Minibinder candidates against a bacterial acyl-ACP thioesterase

The target is an acyl-ACP thioesterase from Bacteria; the sequence used may be one domain of it.

Target sequence: MDSTSIYSEHFEVRASEVDTNGKITLSSICSLFQEVAGNHALLLNFDITDLHKQDLTWVLHRMDIKIKRFPKWRESITIETWPAAGDALRAYRNYRILDEENNELVVCLSYWMMISMKTRRPVRMTEDILNTRLSDRDNVLAVRSDKIPRIEEPASQKEIPVRRSDLDMNQHVNNTRYLEWMSEPLNEGQISRVNAVDILFLREAVYGDVILSQVKASEHESTLHQLRNQNDEIIAQARFSHS

Starting minibinder, 63 residues: MTLEEAQALFKKQYEQAKAYGESKGYEVEPFDLTEEDYEQSKDAIEEIADIFLDDDGEFKGPF

Predicted structure:
Amino acid sequence: MDSTSIYSEHFEVRASEVDTNGKITLSSICSLFQEVAGNHALLLNFDITDLHKQDLTWVLHRMDIKIKRFPKWRESITIETWPAAGDALRAYRNYRILDEENNELVVCLSYWMMISMKTRRPVRMTEDILNTRLSDRDNVLAVRSDKIPRIEEPASQKEIPVRRSDLDMNQHVNNTRYLEWMSEPLNEGQISRVNAVDILFLREAVYGDVILSQVKASEHESTLHQLRNQNDEIIAQARFSHS
Amino acid sequence: MTLEEAQALFKKQYEQAKAYGESKGYEVEPFDLTEEDYEQSKDAIEEIADIFLDDDGEFKGPF
Repeated sequence: MDSTSIYSEHFEVRASEVDTNGKITLSSICSLFQEVAGNHALLLNFDITDLHKQDLTWVLHRMDIKIKRFPKWRESITIETWPAAGDALRAYRNYRILDEENNELVVCLSYWMMISMKTRRPVRMTEDILNTRLSDRDNVLAVRSDKIPRIEEPASQKEIPVRRSDLDMNQHVNNTRYLEWMSEPLNEGQISRVNAVDILFLREAVYGDVILSQVKASEHESTLHQLRNQNDEIIAQARFSHS
Repeated sequence: MTLEEAQALFKKQYEQAKAYGESKGYEVEPFDLTEEDYEQSKDAIEEIADIFLDDDGEFKGPF
């Protein structure tokens, strides 16, 4: 018996979504994930408008991404998404990208919290939210509990002013931009060989902020990433793994 | 984080949110962290602290 909570959508990779080598970017992958998650919620009549009536909203705080390969310009792909059971404080959403032969190209487990729109503080998941339609399909990845280390002595860094085009409809930086900013200190070879990303979103950014994107080599062919704002506050941390 | 530390964290969060709500003319519902919540959500509580607390253990502001 199929769950009605699994959503699937077809895409063809567009020129605006690829890098100079014709492969979809990390930020574009996450933008497609945001689109399919929103379409799924709308289809189920549990979109953001319903939560706003209760002064509630979702906040994405972690994404765990594994990449076998990046889809190419004009490649036809299918993106599947489904929510998964969480607990009183955290909910999950799964994503898969499949090629035309149903090979699994990318998987992602995203981590969400519910907050009050009035206080901007975490709230307990209500029974109504916990009873939202859940897939019986397993998570694509095990739930992580490990921390991402801070960078004390970055090997390199880049300064990035927030631009108006970085903003979403709520006048905050779209979280997908954080991945783009984190990639800036990497060379082309490092970017092309990324096979995993674990990113933690810690603080919002707004127009007028100046972001310092910091990177440091780490064990097992990985890099640690850290974004700081002009007040020296860490707004995001990540580990990228490279093949 | 221990159960007692987690309960204190959420109580502090509630007291600050309550004060903010009073200043704006609305009420805020309490969030009492139960032992069951803690046992089910230990990892999430640690991530909440990373997201909402600064290095001094104070809640990041503003609302």

Every structure, contact and ranking on this page is computed by a predictive model; no assay has measured any of them.

1. The first candidate carries F52D, with the starting design as the parent. F52 sits on the binder's helix 2, where its aromatic ring lies against M113 and P122 of the target. The replacement swaps that ring for a short, negatively charged side chain. The candidate ranks far lower than the parent, which stays as it is. The model settles on no reliable pose, so there are no new contacts to read. A likely reason is that a charged group is a poor partner for the nonpolar surface of M113 and P122, which the ring covers well.

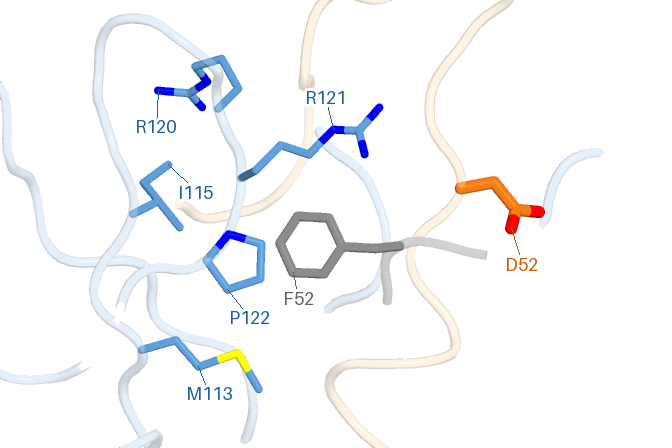
Close-up of F52D laid onto the parent's pose, with the old side chain in gray, the new one in orange and target residues M113, I115, R120, R121 and P122 in blue. Each close-up shows one of several predicted models, with close polar atoms joined by dashes; only those that persist from model to model count as bonds in the text.

2. D37S also starts from the original design. D37 is on helix 2 of the binder, and its carboxylate forms a salt bridge with the target's R124. Serine is smaller and uncharged, though still polar. In silico, the candidate underperforms the parent by a wide margin, and D37 is retained. Again the predicted pose is too uncertain to show what S37 touches. The loss of the negative charge opposite R124 probably matters here.

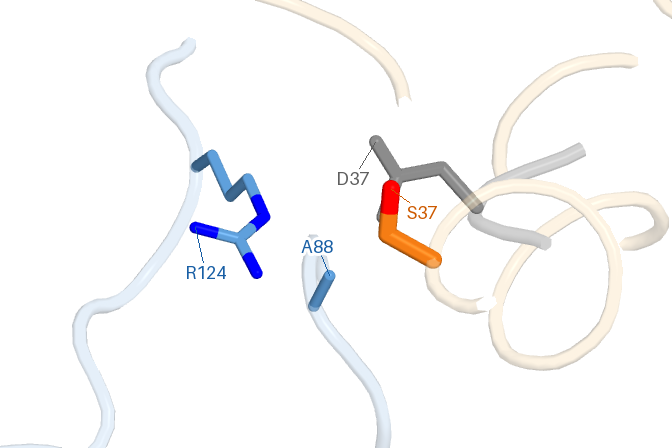
Close-up of D37S beside target residues A88 and R124.

3. The next replacement, S41M, is one helical turn further along helix 2. In the unchanged parent, S41 makes a hydrogen bond to the target's D87 and rests against D87 and L89. Methionine is longer and nonpolar: it could offer more surface to L89, but its side chain is a poor substitute for a hydroxyl next to an acid. Predicted affinity is lower, and the parent keeps its serine. No dependable pose emerges for M41. The result fits a preference for a small polar side chain beside D87, although without a pose that remains an inference.

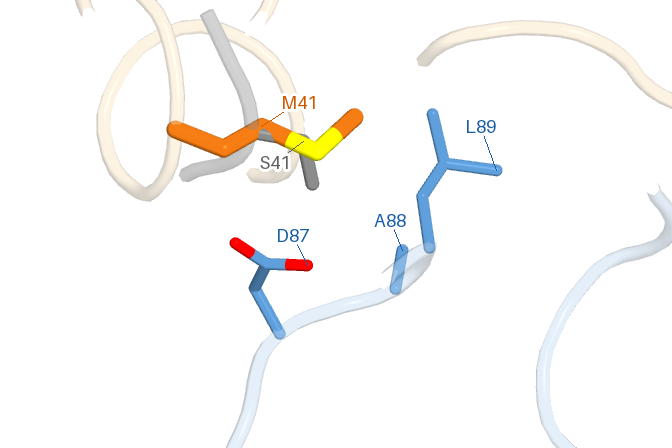
Close-up of S41M beside target residues D87, A88 and L89.

4. D37Q returns to the position that pairs with the target's R124. Glutamine is longer than aspartate and can still hydrogen-bond, but it carries no charge. The modelled interface deteriorates, though less severely than with D37S, and the parent is unchanged. This candidate too lacks a trustworthy pose. Taken together, the serine and glutamine results suggest that polarity alone does not replace the negative charge facing R124.

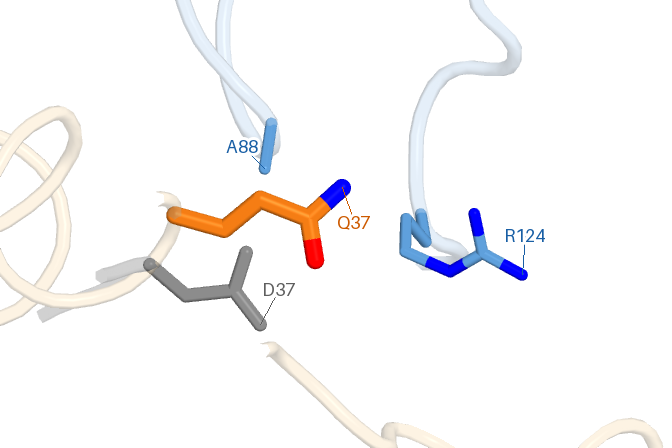
Close-up of D37Q beside target residues A88 and R124.

5. E46L changes a helix 2 residue at the margin of the interface, where E46 makes only slight contact with the target's K147. Leucine gives up the negative charge for a nonpolar side chain. The candidate ranks level with the parent, so E46 stays. L46 has no consistent contact with the target, and the binder's pose shifts: L33 now meets L89, D37 lies against R124 and F52 reaches H61, while F31 and S41 lose their contact with L89 and D32 loses its backbone hydrogen bond to R124. Since E46 contributes little to begin with, a neutral result is unsurprising, but the shift makes it hard to assign to this side chain alone.

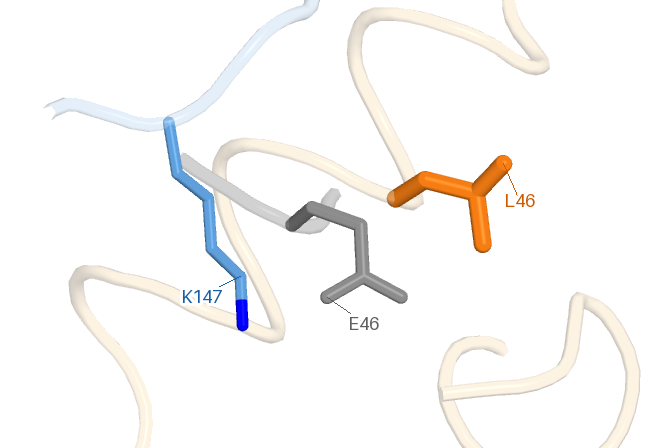
Close-up of E46L beside target residue K147.

6. Y20E is on helix 1 of the binder. In the parent, still the starting design, the Y20 ring only grazes the target's K118. The replacement exchanges an aromatic side chain for an acidic one in a neighborhood rich in basic target residues. The candidate outperforms the parent in silico, and Y20E is carried forward. E20 forms a salt bridge with R121. Elsewhere, the binder's Q13 gains a hydrogen bond to R121 in place of its earlier packing there, F52 touches I115 and F59 touches R120. The opposite charges of E20 and R121 offer the simplest explanation for the gain.

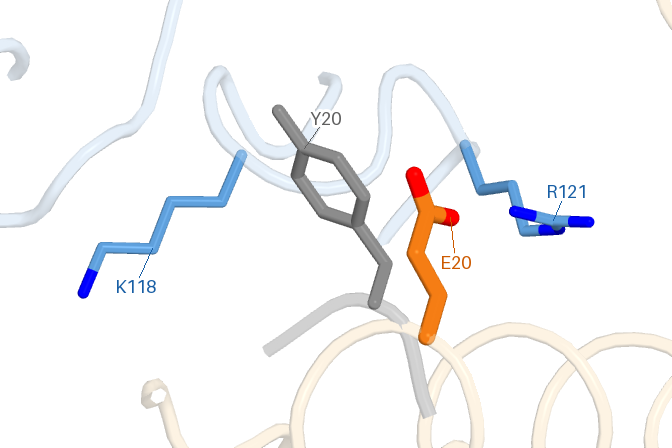
Close-up of Y20E beside target residues K118 and R121.

7. G61D is tried on the parent that now contains E20. G61 lies in the binder's C-terminal loop; having no side chain, it makes only marginal contact with L202 and R203 of the target. Aspartate adds a negative charge there, at some cost in backbone freedom. The replacement is predicted to improve binding, and G61D joins Y20E in the parent. D61 forms a salt bridge with R120 and also lies against it, while the neighboring P62 now contacts R203. Q16 gives up a hydrogen bond to R121. The new charge pairing with R120 plausibly outweighs that loss.

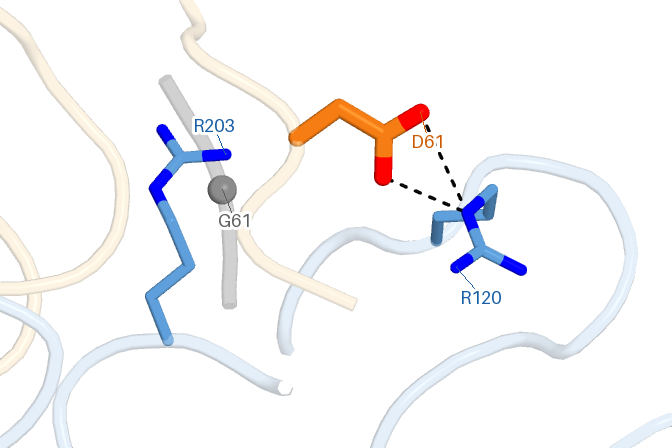
Close-up of G61D beside target residues R120 and R203.

8. F63V alters the binder's last residue. In the parent with E20 and D61, F63 packs against V59 and E204 of the target, and its backbone hydrogen-bonds to R120. Valine remains nonpolar but is much smaller and has no ring. Predicted affinity is much lower, and F63 is kept. V63 lies against R203 and E204, but the contact with V59 and the backbone hydrogen bond to R120 are gone. Some contacts made by helix 1 and by F59 also rearrange. The smaller side chain probably covers too little of this surface.

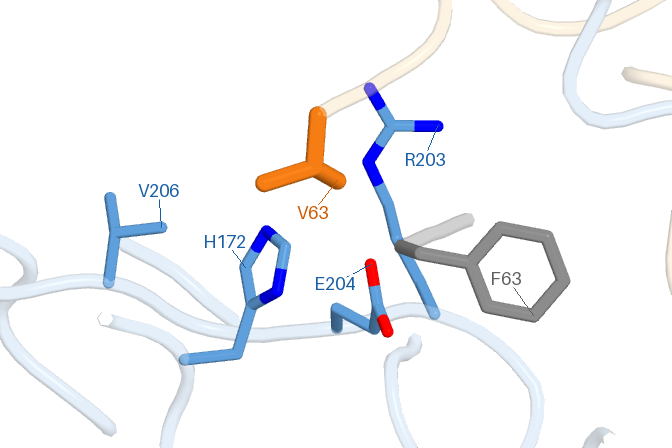
Close-up of F63V, with the old binder laid onto the new pose, beside target residues H172, R203, E204 and V206.

9. P62Q changes the residue just before F63. In the same parent, P62 packs against the target's R203 and takes part in a backbone-to-backbone hydrogen bond with E204. Glutamine is polar and more flexible. This replacement is predicted to impair binding severely, so the parent retains its proline. Q62 makes only slight contact with R120 and R203, and the backbone pairing with E204 disappears. E46 does gain a salt bridge with K147, evidently without compensating. Proline's rigidity may help hold the chain end in place, though the contacts alone cannot prove it.

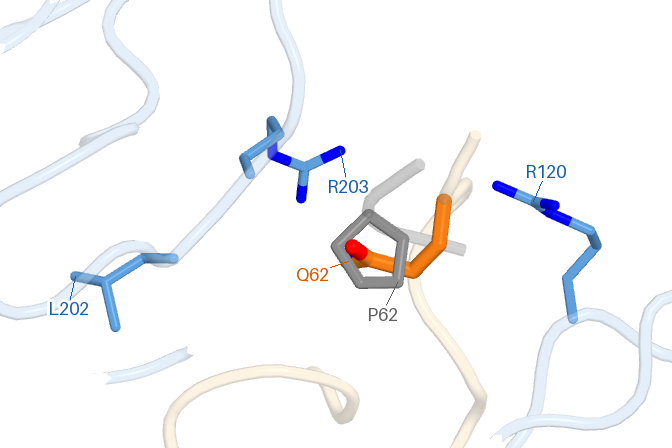
Close-up of P62Q beside target residues R120, L202 and R203.

10. F59E places an acid in the same C-terminal loop. F59 of the parent lies across R120 and R121 of the target. Because both are basic, glutamate has an obvious possible partner, but it gives up the aromatic ring. In silico, the candidate falls far behind the parent, and F59 stays. E59 does form a salt bridge with R121, yet the packing against both arginines is lost. Q13 also loses its hydrogen bond to R121, F52 its contact with I115, and K60 its backbone hydrogen bond to R203. The inference is that the ring's broad contact is worth more here than one additional charge pair.

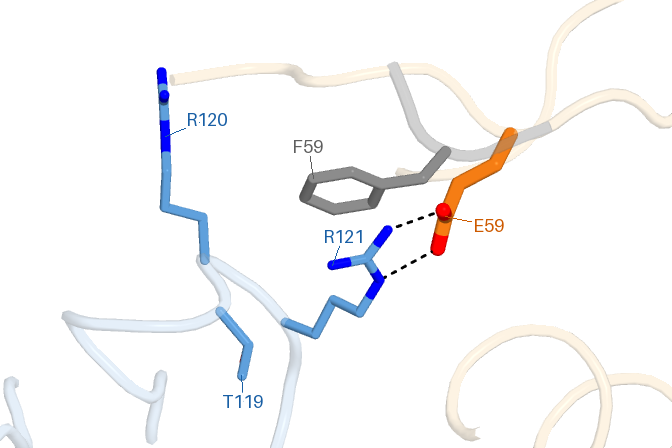
Close-up of F59E beside target residues T119, R120 and R121.

11. F31Y makes a small change in a binder loop: it adds a hydroxyl to the ring. F31 of the parent touches L89, V123 and R124 of the target. The candidate and the parent rank about equally, so the phenylalanine remains. Y31 keeps its contacts with L89 and R124 but not the one with V123, and S41 gains contact with D87. Retaining the aromatic ring probably explains why so little changes.

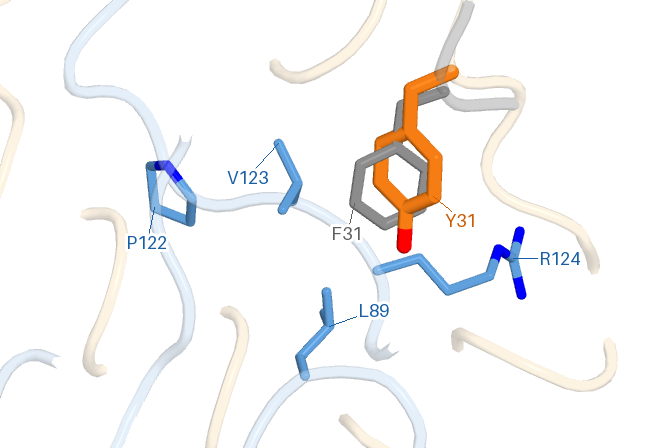
Close-up of F31Y beside target residues L89, P122, V123 and R124.

12. V28D is in the loop between the binder's two helices. V28 of the parent rests against the target's T119. Aspartate is similar in size but charged. The candidate ranks lower, and valine is kept. D28 has no lasting contact with the target; Y26 also loses its hydrogen bond to the backbone of K118, and F31 its contact with V123. A nonpolar side chain appears to suit this spot better than a charged one, even with basic residues nearby.

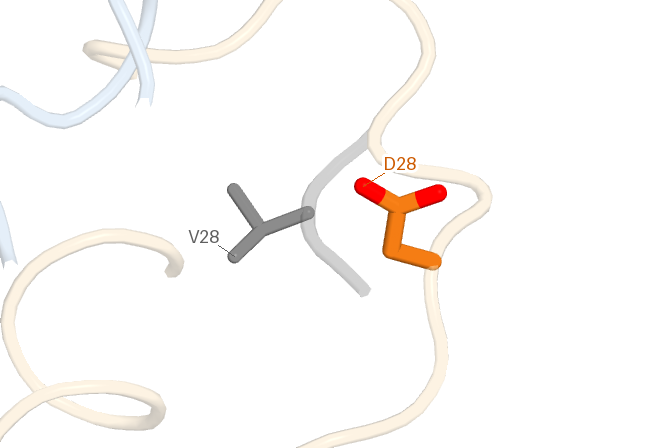
Close-up of V28D, with the old binder laid onto the new pose; no target residue is close enough to be drawn.

13. L9I exchanges one nonpolar side chain for another of the same size but different branching. L9 is on helix 1 and has no consistent contact with the target in the parent. The predicted ranking barely moves, so the parent is left unchanged. I9 does not reach the target either, although F52 gains contact with M113. A conservative change away from the interface gives little reason to expect a large effect.

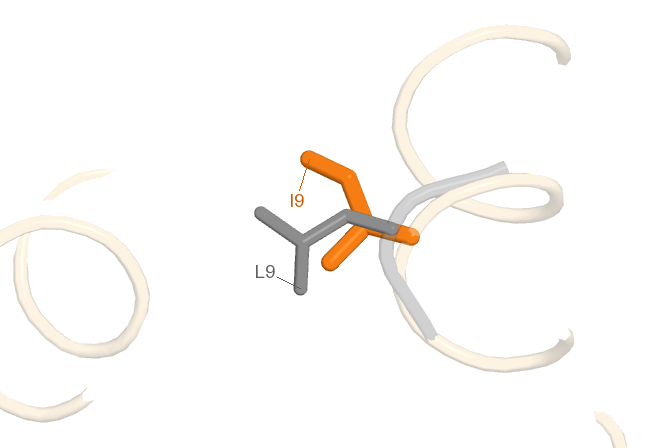
Close-up of L9I; no target residue is close enough to be drawn.

14. D32L replaces a charged loop residue with a nonpolar one. D32 of the parent meets the target through its backbone, which hydrogen-bonds to R124; its side chain has no listed contact. The outcome is on a par with the parent, and D32 stays. L32 only brushes R124 and the backbone hydrogen bond is lost, while F52 gains contact with M113. The carboxylate at position 32 therefore seems dispensable, unlike the one at position 37.

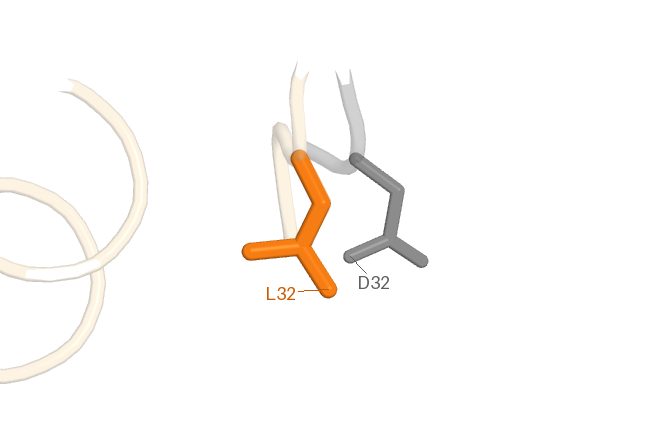
Close-up of D32L; no target residue is close enough to be drawn.

15. I48A trims a helix 2 residue in the parent that carries E20 and D61. I48 packs against L89, M113 and P122 of the target, and alanine leaves much less side chain to do so. The modelled interface improves, and I48A is carried forward. A48 keeps only its contact with M113. Around it, Q16 gains a hydrogen bond to R121, D37 touches A88 and S41 touches D87, while S41 loses its hydrogen bond to D87 and its contact with L89. The contacts do not clearly explain the gain; relief of crowding is possible but unproven.

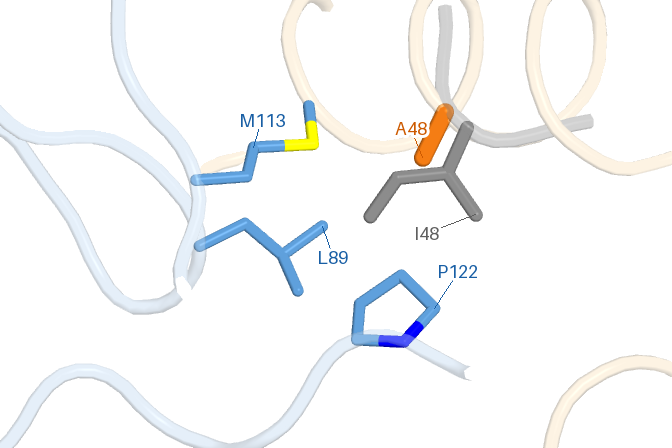
Close-up of I48A beside target residues L89, M113 and P122.

The overall best design is therefore the starting sequence with Y20E/G61D/I48A, and it ranks far higher than the start in silico.

Final minibinder: MTLEEAQALFKKQYEQAKAEGESKGYEVEPFDLTEEDYEQSKDAIEEAADIFLDDDGEFKDPF

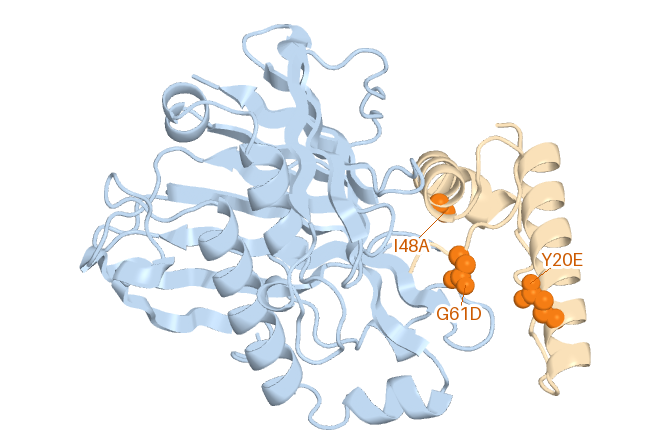
The whole final complex, with the target in pale blue, the binder in pale orange, and the side chains that differ from the start (E20, A48 and D61) as orange spheres.

What this target wants from a binder, as far as the predictions go, is acids aimed at its arginines and nonpolar side chains over the surfaces between them. Acidic residues are favored at position 20 opposite R121, position 61 opposite R120 and position 37 opposite R124; at 37, neither serine nor glutamine is an adequate substitute. E47, D50 and D55 make similar pairings with R62 and R90, K147, and R150, but no replacement tests them.

The predictions favor keeping phenylalanine at 52, 59 and 63. Position 31 also accepts tyrosine. Valine suits position 28 better than aspartate, and proline suits position 62 better than glutamine. At position 41, serine is preferred to methionine beside D87. At position 48, alanine is preferred to isoleucine, for reasons that remain unclear. Positions 9, 32 and 46 tolerate the single change tried at each.

The main thing to avoid is adding acid wherever a basic target residue is near. It helps at 20 and 61, where the original side chains make only marginal contact, but hurts at 59, where it displaces a ring already covering R120 and R121. Acid is also disfavored at 52 and 28, which face less polar contacts.